Nanobody design against an alphaproteobacterial acyl-CoA synthetase

This site mixes oil and charge. On the target, an acyl-CoA synthetase from Alphaproteobacteria (possibly a single domain of it), several strands and a short helix place methionine, phenylalanine and valine beside lysine, arginine and aspartate. A binder has to cover the nonpolar surface without stranding the charged groups. Nothing here was measured: both the structures and the outcomes come from computational prediction.

Target sequence: MAKLHELAKVIRSKNAGALLLTLDIMFDNEEAYRTVFDSGVLSPRKIASLYNLSDNQVEIIAFEVALAIKITIPRHTTAGSPGDSDVYGAQQHAPLLDLEITSG

Starting nanobody (VHH) sequence: QVQLVESGGGSVQAGGSLRLSCAASGNIDDLLFMGWFRQGPGKEREGVASILTLLGITYYTDSVKGRFTISQDNAKNTIYLQMNSLKPEDTAMYFCAGIDDLTSGPLRPEDYDYWGRGTQVTVSS

Numbering runs sequentially along each chain and follows no antibody scheme. Each candidate makes replacements in the template, the best nanobody so far, and is compared with it.

1. Leu102Lys changes a CDR3 leucine that lies against the target's Asp24, Phe63 and Ala68. The candidate is expected to be a much weaker binder, and the starting design remains the template. No reliable complex is predicted, so new contacts cannot be read. Lysine probably fits poorly because it brings a charge onto a largely nonpolar patch near the target's Lys70.

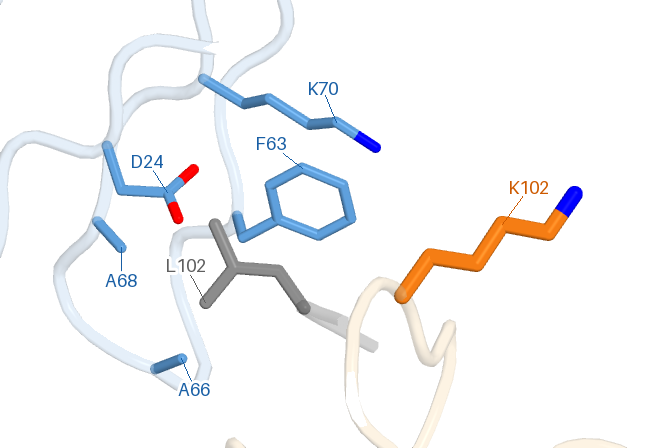
Leu102Lys laid onto the template's pose near target Asp24, Phe63, Ala68 and Lys70, with the old side chain gray, the new one orange and target residues blue. Throughout, dashed lines are the polar contacts of just the one model drawn; some don't hold up in repeat predictions, and the text doesn't count them.

2. Leu32Ile + Asp100Gly alters CDR1 and CDR3. Leu32 rests on the target's Arg12 and Met26, while Asp100 holds the target's Lys14 by a salt bridge and a backbone hydrogen bond. A weaker binder is expected, and neither replacement is kept. Both new residues only graze the target, and the binder's Leu52 leaves target Met26. Looser packing and the lost charge pair are both plausible causes.

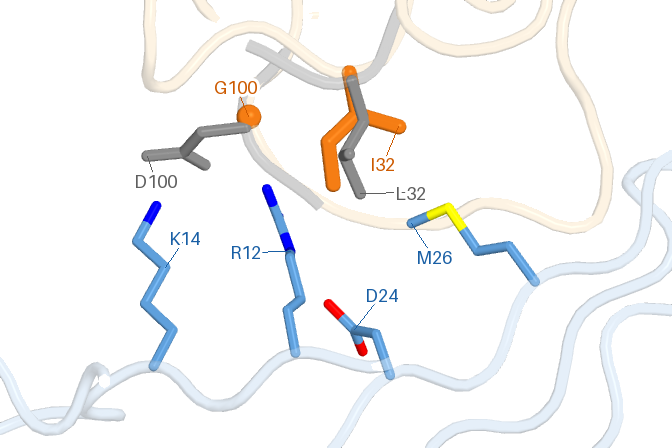
Leu32Ile + Asp100Gly with target Arg12, Lys14, Asp24 and Met26.

3. Tyr59Asn replaces a CDR2 ring that covers the target's Val65 and hydrogen-bonds to its backbone. This candidate is expected to be a weaker binder and is set aside. Asparagine hardly reaches the valine, and new packing between the binder's Ile57 and target Leu67 does not compensate. Tyrosine's length likely lets it supply a nonpolar face and a hydroxyl in the same place.

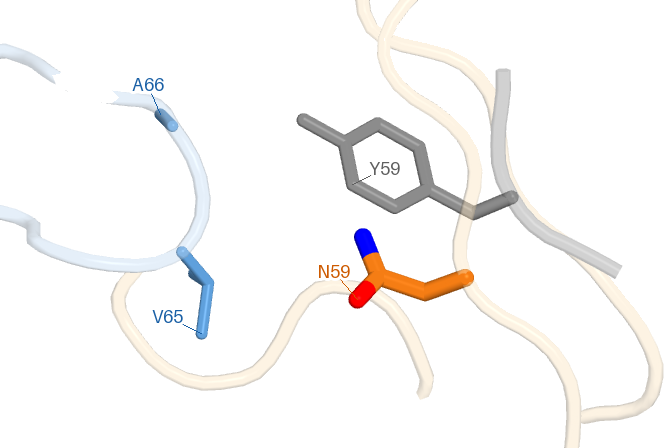
Tyr59Asn beside target Val65 and Ala66.

4. Asp29Leu + Leu55Gly + Asp101Gly + Ser104Thr spans all three CDRs. Leu55 packs against target Lys9 and Met26, and Asp101 pairs with target Lys70. Asp29 only brushes target Arg12, as Ser104 does target Phe63 and Val65. The combination is expected to be a far weaker binder, so the template stands. No trustworthy pose emerges. The glycines, which strip away packing and a salt bridge, are the likeliest culprits, though none of the replacements is isolated.

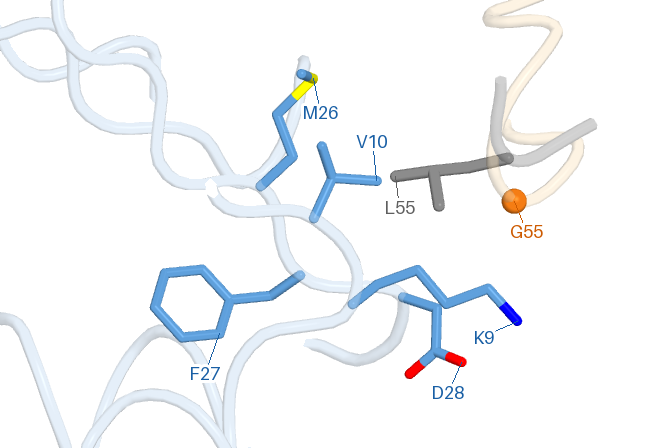
Leu55Gly with target Lys9, Val10, Met26, Phe27 and Asp28.

5. Asp113Gln removes a charge from a CDR3 position with no lasting target contact. The candidate is expected to be about as strong a binder as the template, which stays. Glutamine also sits clear of the target, which probably explains the indifference.

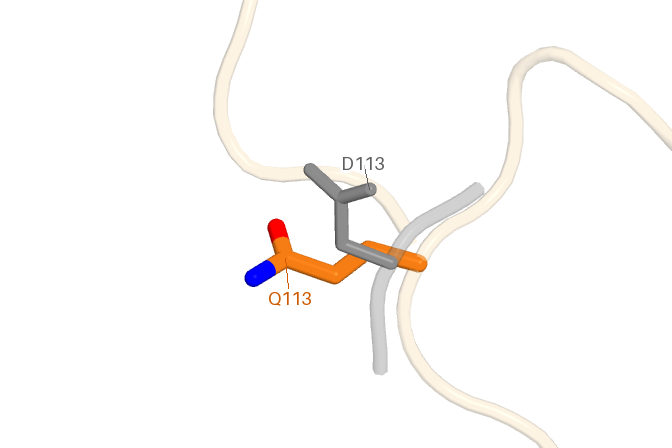
Asp113Gln, with no target residue close enough to draw.

6. Leu52Ile reshapes a CDR2 side chain that leans on target Met26. An equally strong binder, more or less, is expected, and the replacement is not adopted. Isoleucine meets target Ala66 instead. The binder's Leu54 trades target Met26 for Val10, and its Leu102 picks up target Lys70. These exchanges of packing seem to cancel out.

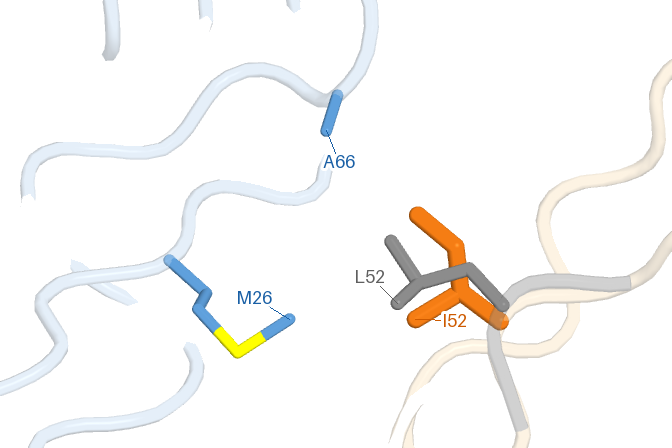
Leu52Ile near target Met26 and Ala66.

7. Asp29Gln neutralizes a CDR1 residue in glancing contact with target Arg12. Expected to be neither a stronger nor a weaker binder, the candidate leaves the template in place. Glutamine makes no steady contact, suggesting that the aspartate gains little from the nearby arginine.

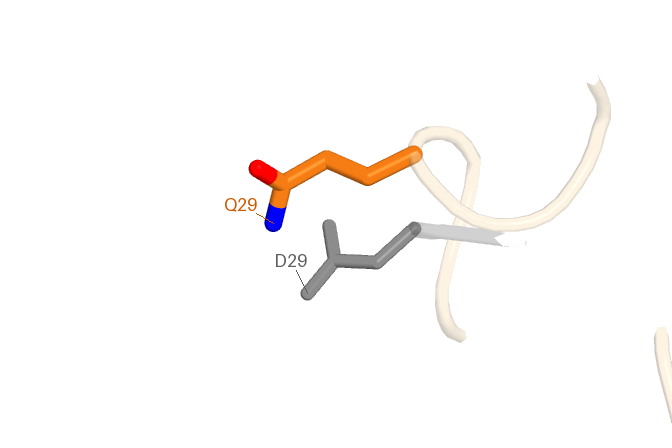
Asp29Gln, with no target residue within drawing range.

8. Asp101Leu puts a nonpolar side chain in place of the CDR3 salt bridge to target Lys70. The result is expected to be a much weaker binder and is dropped. Leucine finds no stable partner. The binder's Leu52 also loses target Met26, and its Asp100 exchanges the backbone hydrogen bond to target Lys14 for packing. The charge pair thus appears to matter, perhaps partly by positioning the loop.

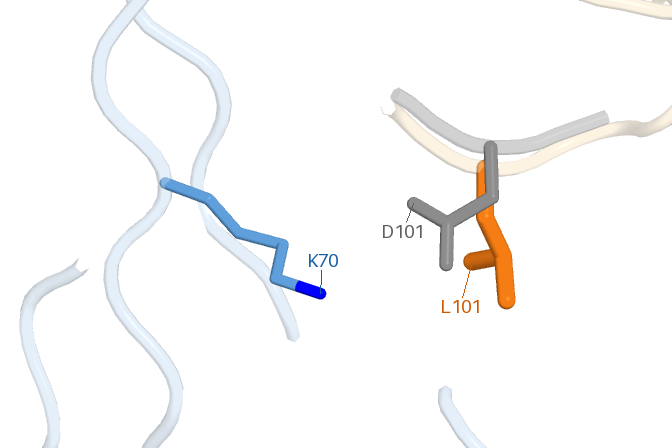
Asp101Leu beside target Lys70.

9. Leu55Met changes the CDR2 leucine lying on target Lys9 and Met26. This candidate is expected to be a stronger binder and becomes the template. Methionine keeps those partners and extends to target Val10 and Asp28. Its longer, unbranched chain probably follows this surface better while staying nonpolar.

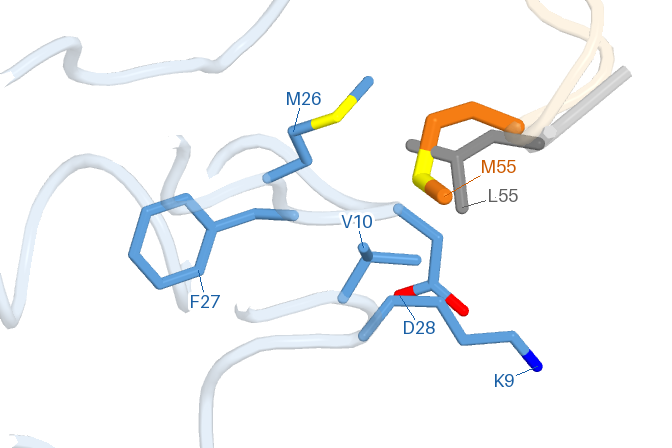
Leu55Met among target Lys9, Val10, Met26, Phe27 and Asp28.

10. Met55Pro + Ile57Trp replaces that methionine, which spans target Lys9, Val10, Met26 and Asp28, and a CDR2 isoleucine resting on target Leu67. A far weaker binder is expected, so the Met55 template is retained. Proline keeps only the Asp28 contact, tryptophan still packs against Leu67, and the binder's Leu54 slips off target Met26. Lost reach at position 55 is a likely cause, although proline's rigidity or tryptophan's bulk could contribute.

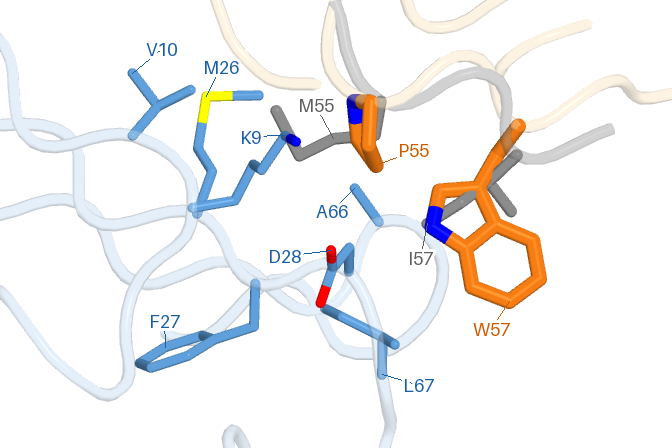
Met55Pro + Ile57Trp with target Lys9, Val10, Met26, Asp28 and Leu67.

11. Ile57Ser shortens the side chain that touches target Leu67. The candidate is expected to be a binder of similar strength and is not carried forward. Serine has no persistent contact, and the binder's Leu52 loses its packing on target Ala66. Isoleucine's nonpolar contact here seems to be worth little.

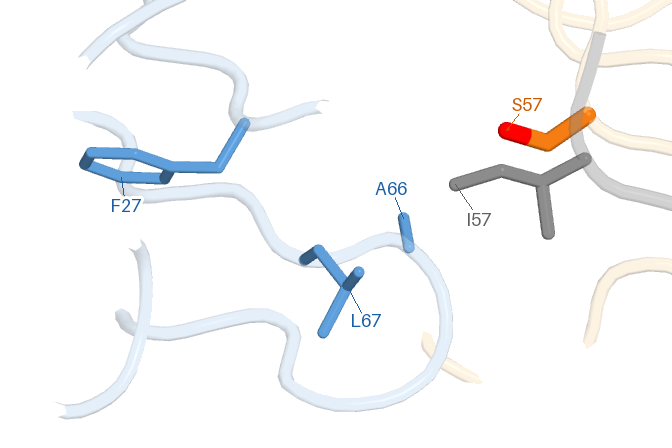
Ile57Ser near target Phe27, Ala66 and Leu67.

12. Ile57Arg + Ser104Asn changes the same isoleucine on target Leu67, along with the CDR3 serine that skims target Phe63 and Val65. Together they are expected to make a stronger binder, and both enter the template. Arginine keeps the Leu67 packing and hydrogen-bonds to the target backbone at Phe27, Asp28 and Ala66. Asparagine settles against Phe63 and Val65 and bonds to the target backbone at Glu64 and Val65. The binder's Leu52 lets go of target Ala66. Both new side chains plausibly help by reaching exposed backbone groups, but their shares cannot be separated.

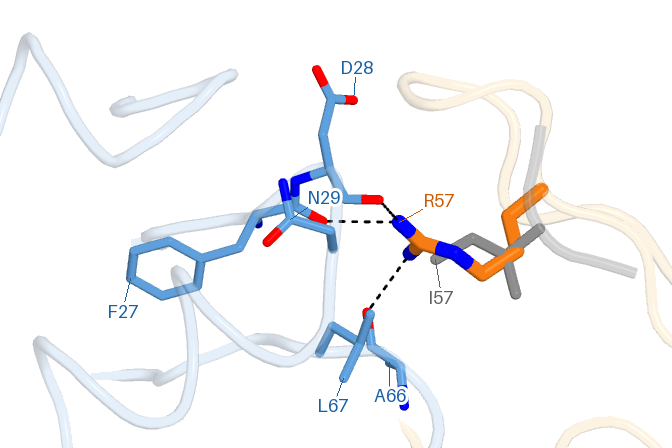
Ile57Arg with target Phe27, Asp28, Asn29, Ala66 and Leu67.

13. Leu102Pro + Pro106Ala modifies CDR3, where Leu102 covers target Phe63 and Ala68 and Pro106 sits on target Val65. This pair is expected to be a much weaker binder and is discarded. Pro102 retains the leucine's partners and adds target Asp24, while Ala106 scarcely meets Val65. The binder's Phe33 and Leu52 gain target Ala66, and its Arg57 pairs with target Glu30. However, its Leu32 and Leu54 lose target Arg12, and its Met55 loses target Lys9. Relocating a proline may reshape CDR3 enough to shift the whole nanobody.

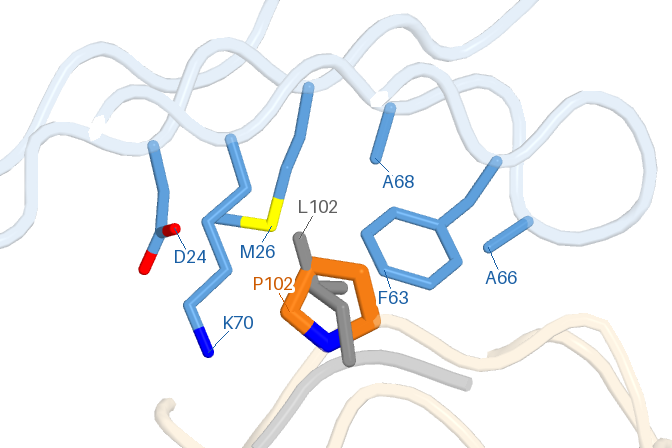
Leu102Pro near target Asp24, Met26, Phe63, Ala68 and Lys70.

14. Leu32Tyr + Leu54Ala + Ile99Leu + Asp113Gln replaces two leucines that both lie on target Arg12 and Met26, plus two CDR3 residues without steady target contacts. The candidate is expected to be a stronger binder, and the whole set passes into the template. Tyrosine packs against target Lys14, Asp24 and Met26 and hydrogen-bonds to Asp24. Ala54 keeps Met26, the binder's Asp29 gains a backbone hydrogen bond to target Lys14, and Leu99 and Gln113 remain uninvolved. A ring with a polar tip seems well matched to this mixed surface, and the smaller alanine may make room, but neither is tested alone.

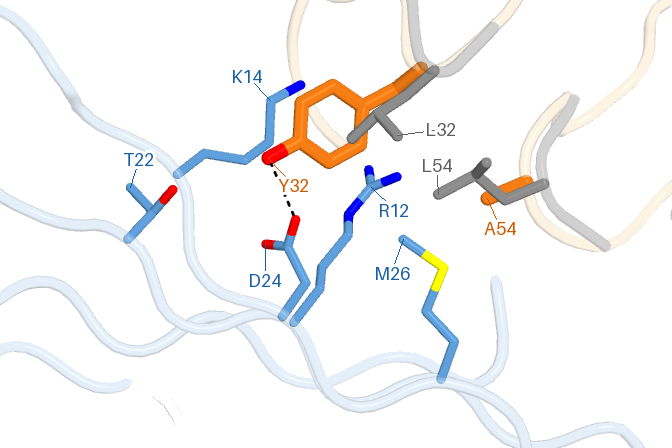
Leu32Tyr + Leu54Ala with target Arg12, Lys14, Thr22, Asp24 and Met26.

15. Tyr32Leu + Arg57Gly changes the tyrosine on target Lys14, Asp24 and Met26, and the arginine that packs against target Leu67 and bonds to the backbone of Phe27 and Ala66. The expectation is a much weaker binder, leaving the template unchanged. Leucine returns to target Arg12 and Met26, and glycine has no lasting contact. The binder's Asp29 loses its bond to target Lys14, and its Leu52 takes over from Ala54 on target Met26. The loss fits a joint role for the tyrosine and arginine hydrogen bonds, without showing which matter more.

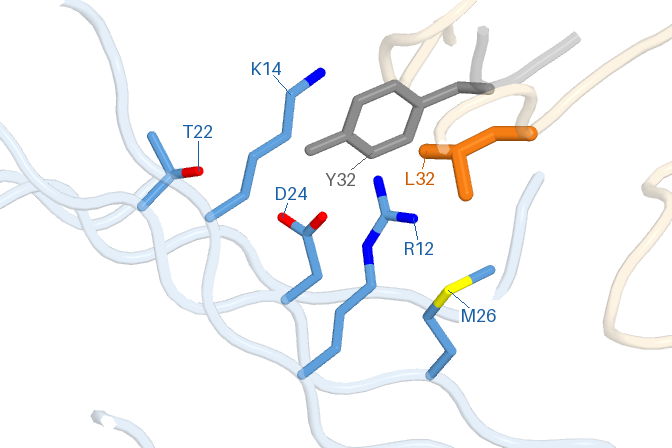
Tyr32Leu beside target Arg12, Lys14, Asp24 and Met26.

16. Tyr32Glu + Phe33Val + Arg57Lys + Tyr59Trp alters the residues hydrogen-bonded to target Asp24 (Tyr32), the Phe27 and Ala66 backbone (Arg57) and the Val65 backbone (Tyr59). Phe33 only grazes target Ala66. This candidate is expected to be a far weaker binder and is not kept. Its pose is too uncertain to interpret. Glutamate could repel Asp24, lysine lacks arginine's broad hydrogen-bonding head, and tryptophan has no hydroxyl, but each explanation is conjecture.

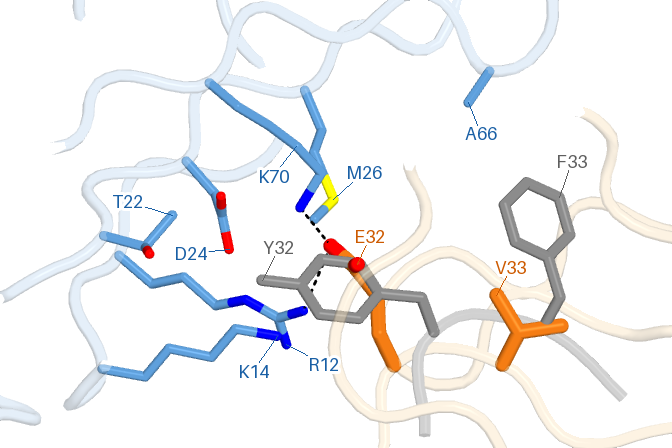
Tyr32Glu + Phe33Val with target Arg12, Lys14, Asp24, Met26 and Ala66.

17. Asp30Gly + Tyr32Asn + Leu52Tyr + Tyr59His replaces the tyrosines bonded to target Asp24 and Val65. It also changes Asp30, which brushes target Lys14, and Leu52, which lightly touches target Met26 and Ala66. A much weaker binder is expected, and the template holds. Gly30 has no steady contact, Asn32 hydrogen-bonds to target Arg12 but loses the ring's packing, Tyr52 rests on Ala66, and His59 hardly meets Val65. The binder's Asp29 and Ala54 also lose their holds on target Lys14 and Met26. Shortening both tyrosines probably costs more than the new contacts return.

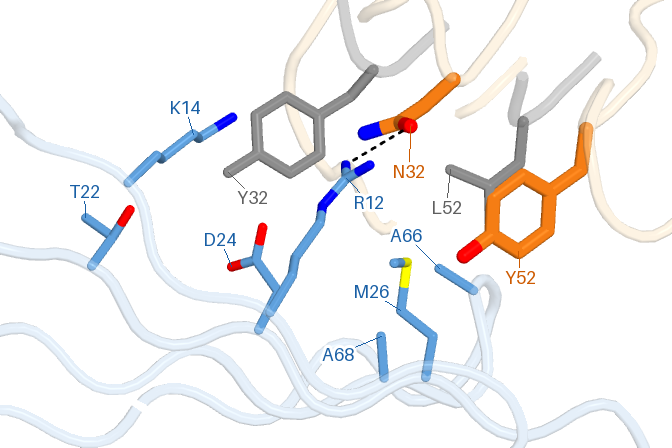
Tyr32Asn + Leu52Tyr with target Arg12, Lys14, Asp24, Met26 and Ala66.

The best design overall is candidate 14, carrying Leu32Tyr + Leu54Ala + Leu55Met + Ile57Arg + Ile99Leu + Ser104Asn + Asp113Gln. Its interface is predicted with confidence, and it is expected to be a much stronger binder than the starting nanobody.

Final sequence: QVQLVESGGGSVQAGGSLRLSCAASGNIDDLYFMGWFRQGPGKEREGVASILTAMGRTYYTDSVKGRFTISQDNAKNTIYLQMNSLKPEDTAMYFCAGLDDLTNGPLRPEDYQYWGRGTQVTVSS

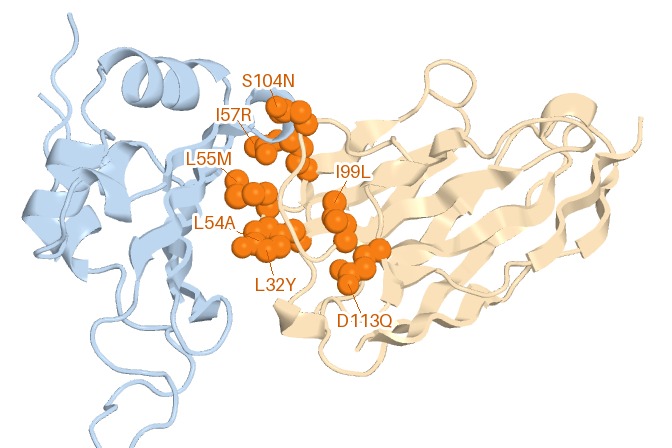
The final complex, with the target pale blue, the binder pale orange and side chains that differ from the start as orange spheres.

The predictions favor nonpolar coverage secured by well-placed polar groups. Single replacements give the clearest support: an acid at binder position 101 for target Lys70, a nonpolar leucine at 102 over target Phe63 and Ala68, tyrosine at 59 for target Val65, and a long, flexible methionine at 55 across target Lys9, Val10 and Met26. Evidence from combined replacements favors tyrosine at 32 for target Asp24 and Met26, arginine at 57 and asparagine at 104 for the exposed target backbone, and keeping proline at 106 against target Val65. Binder positions 29, 52 and 113 tolerate the single replacements tried. The predictions argue against lysine at 102, losing the charge at 101, shortening the interface tyrosines, and combinations that put glycine or proline in place of contacting side chains.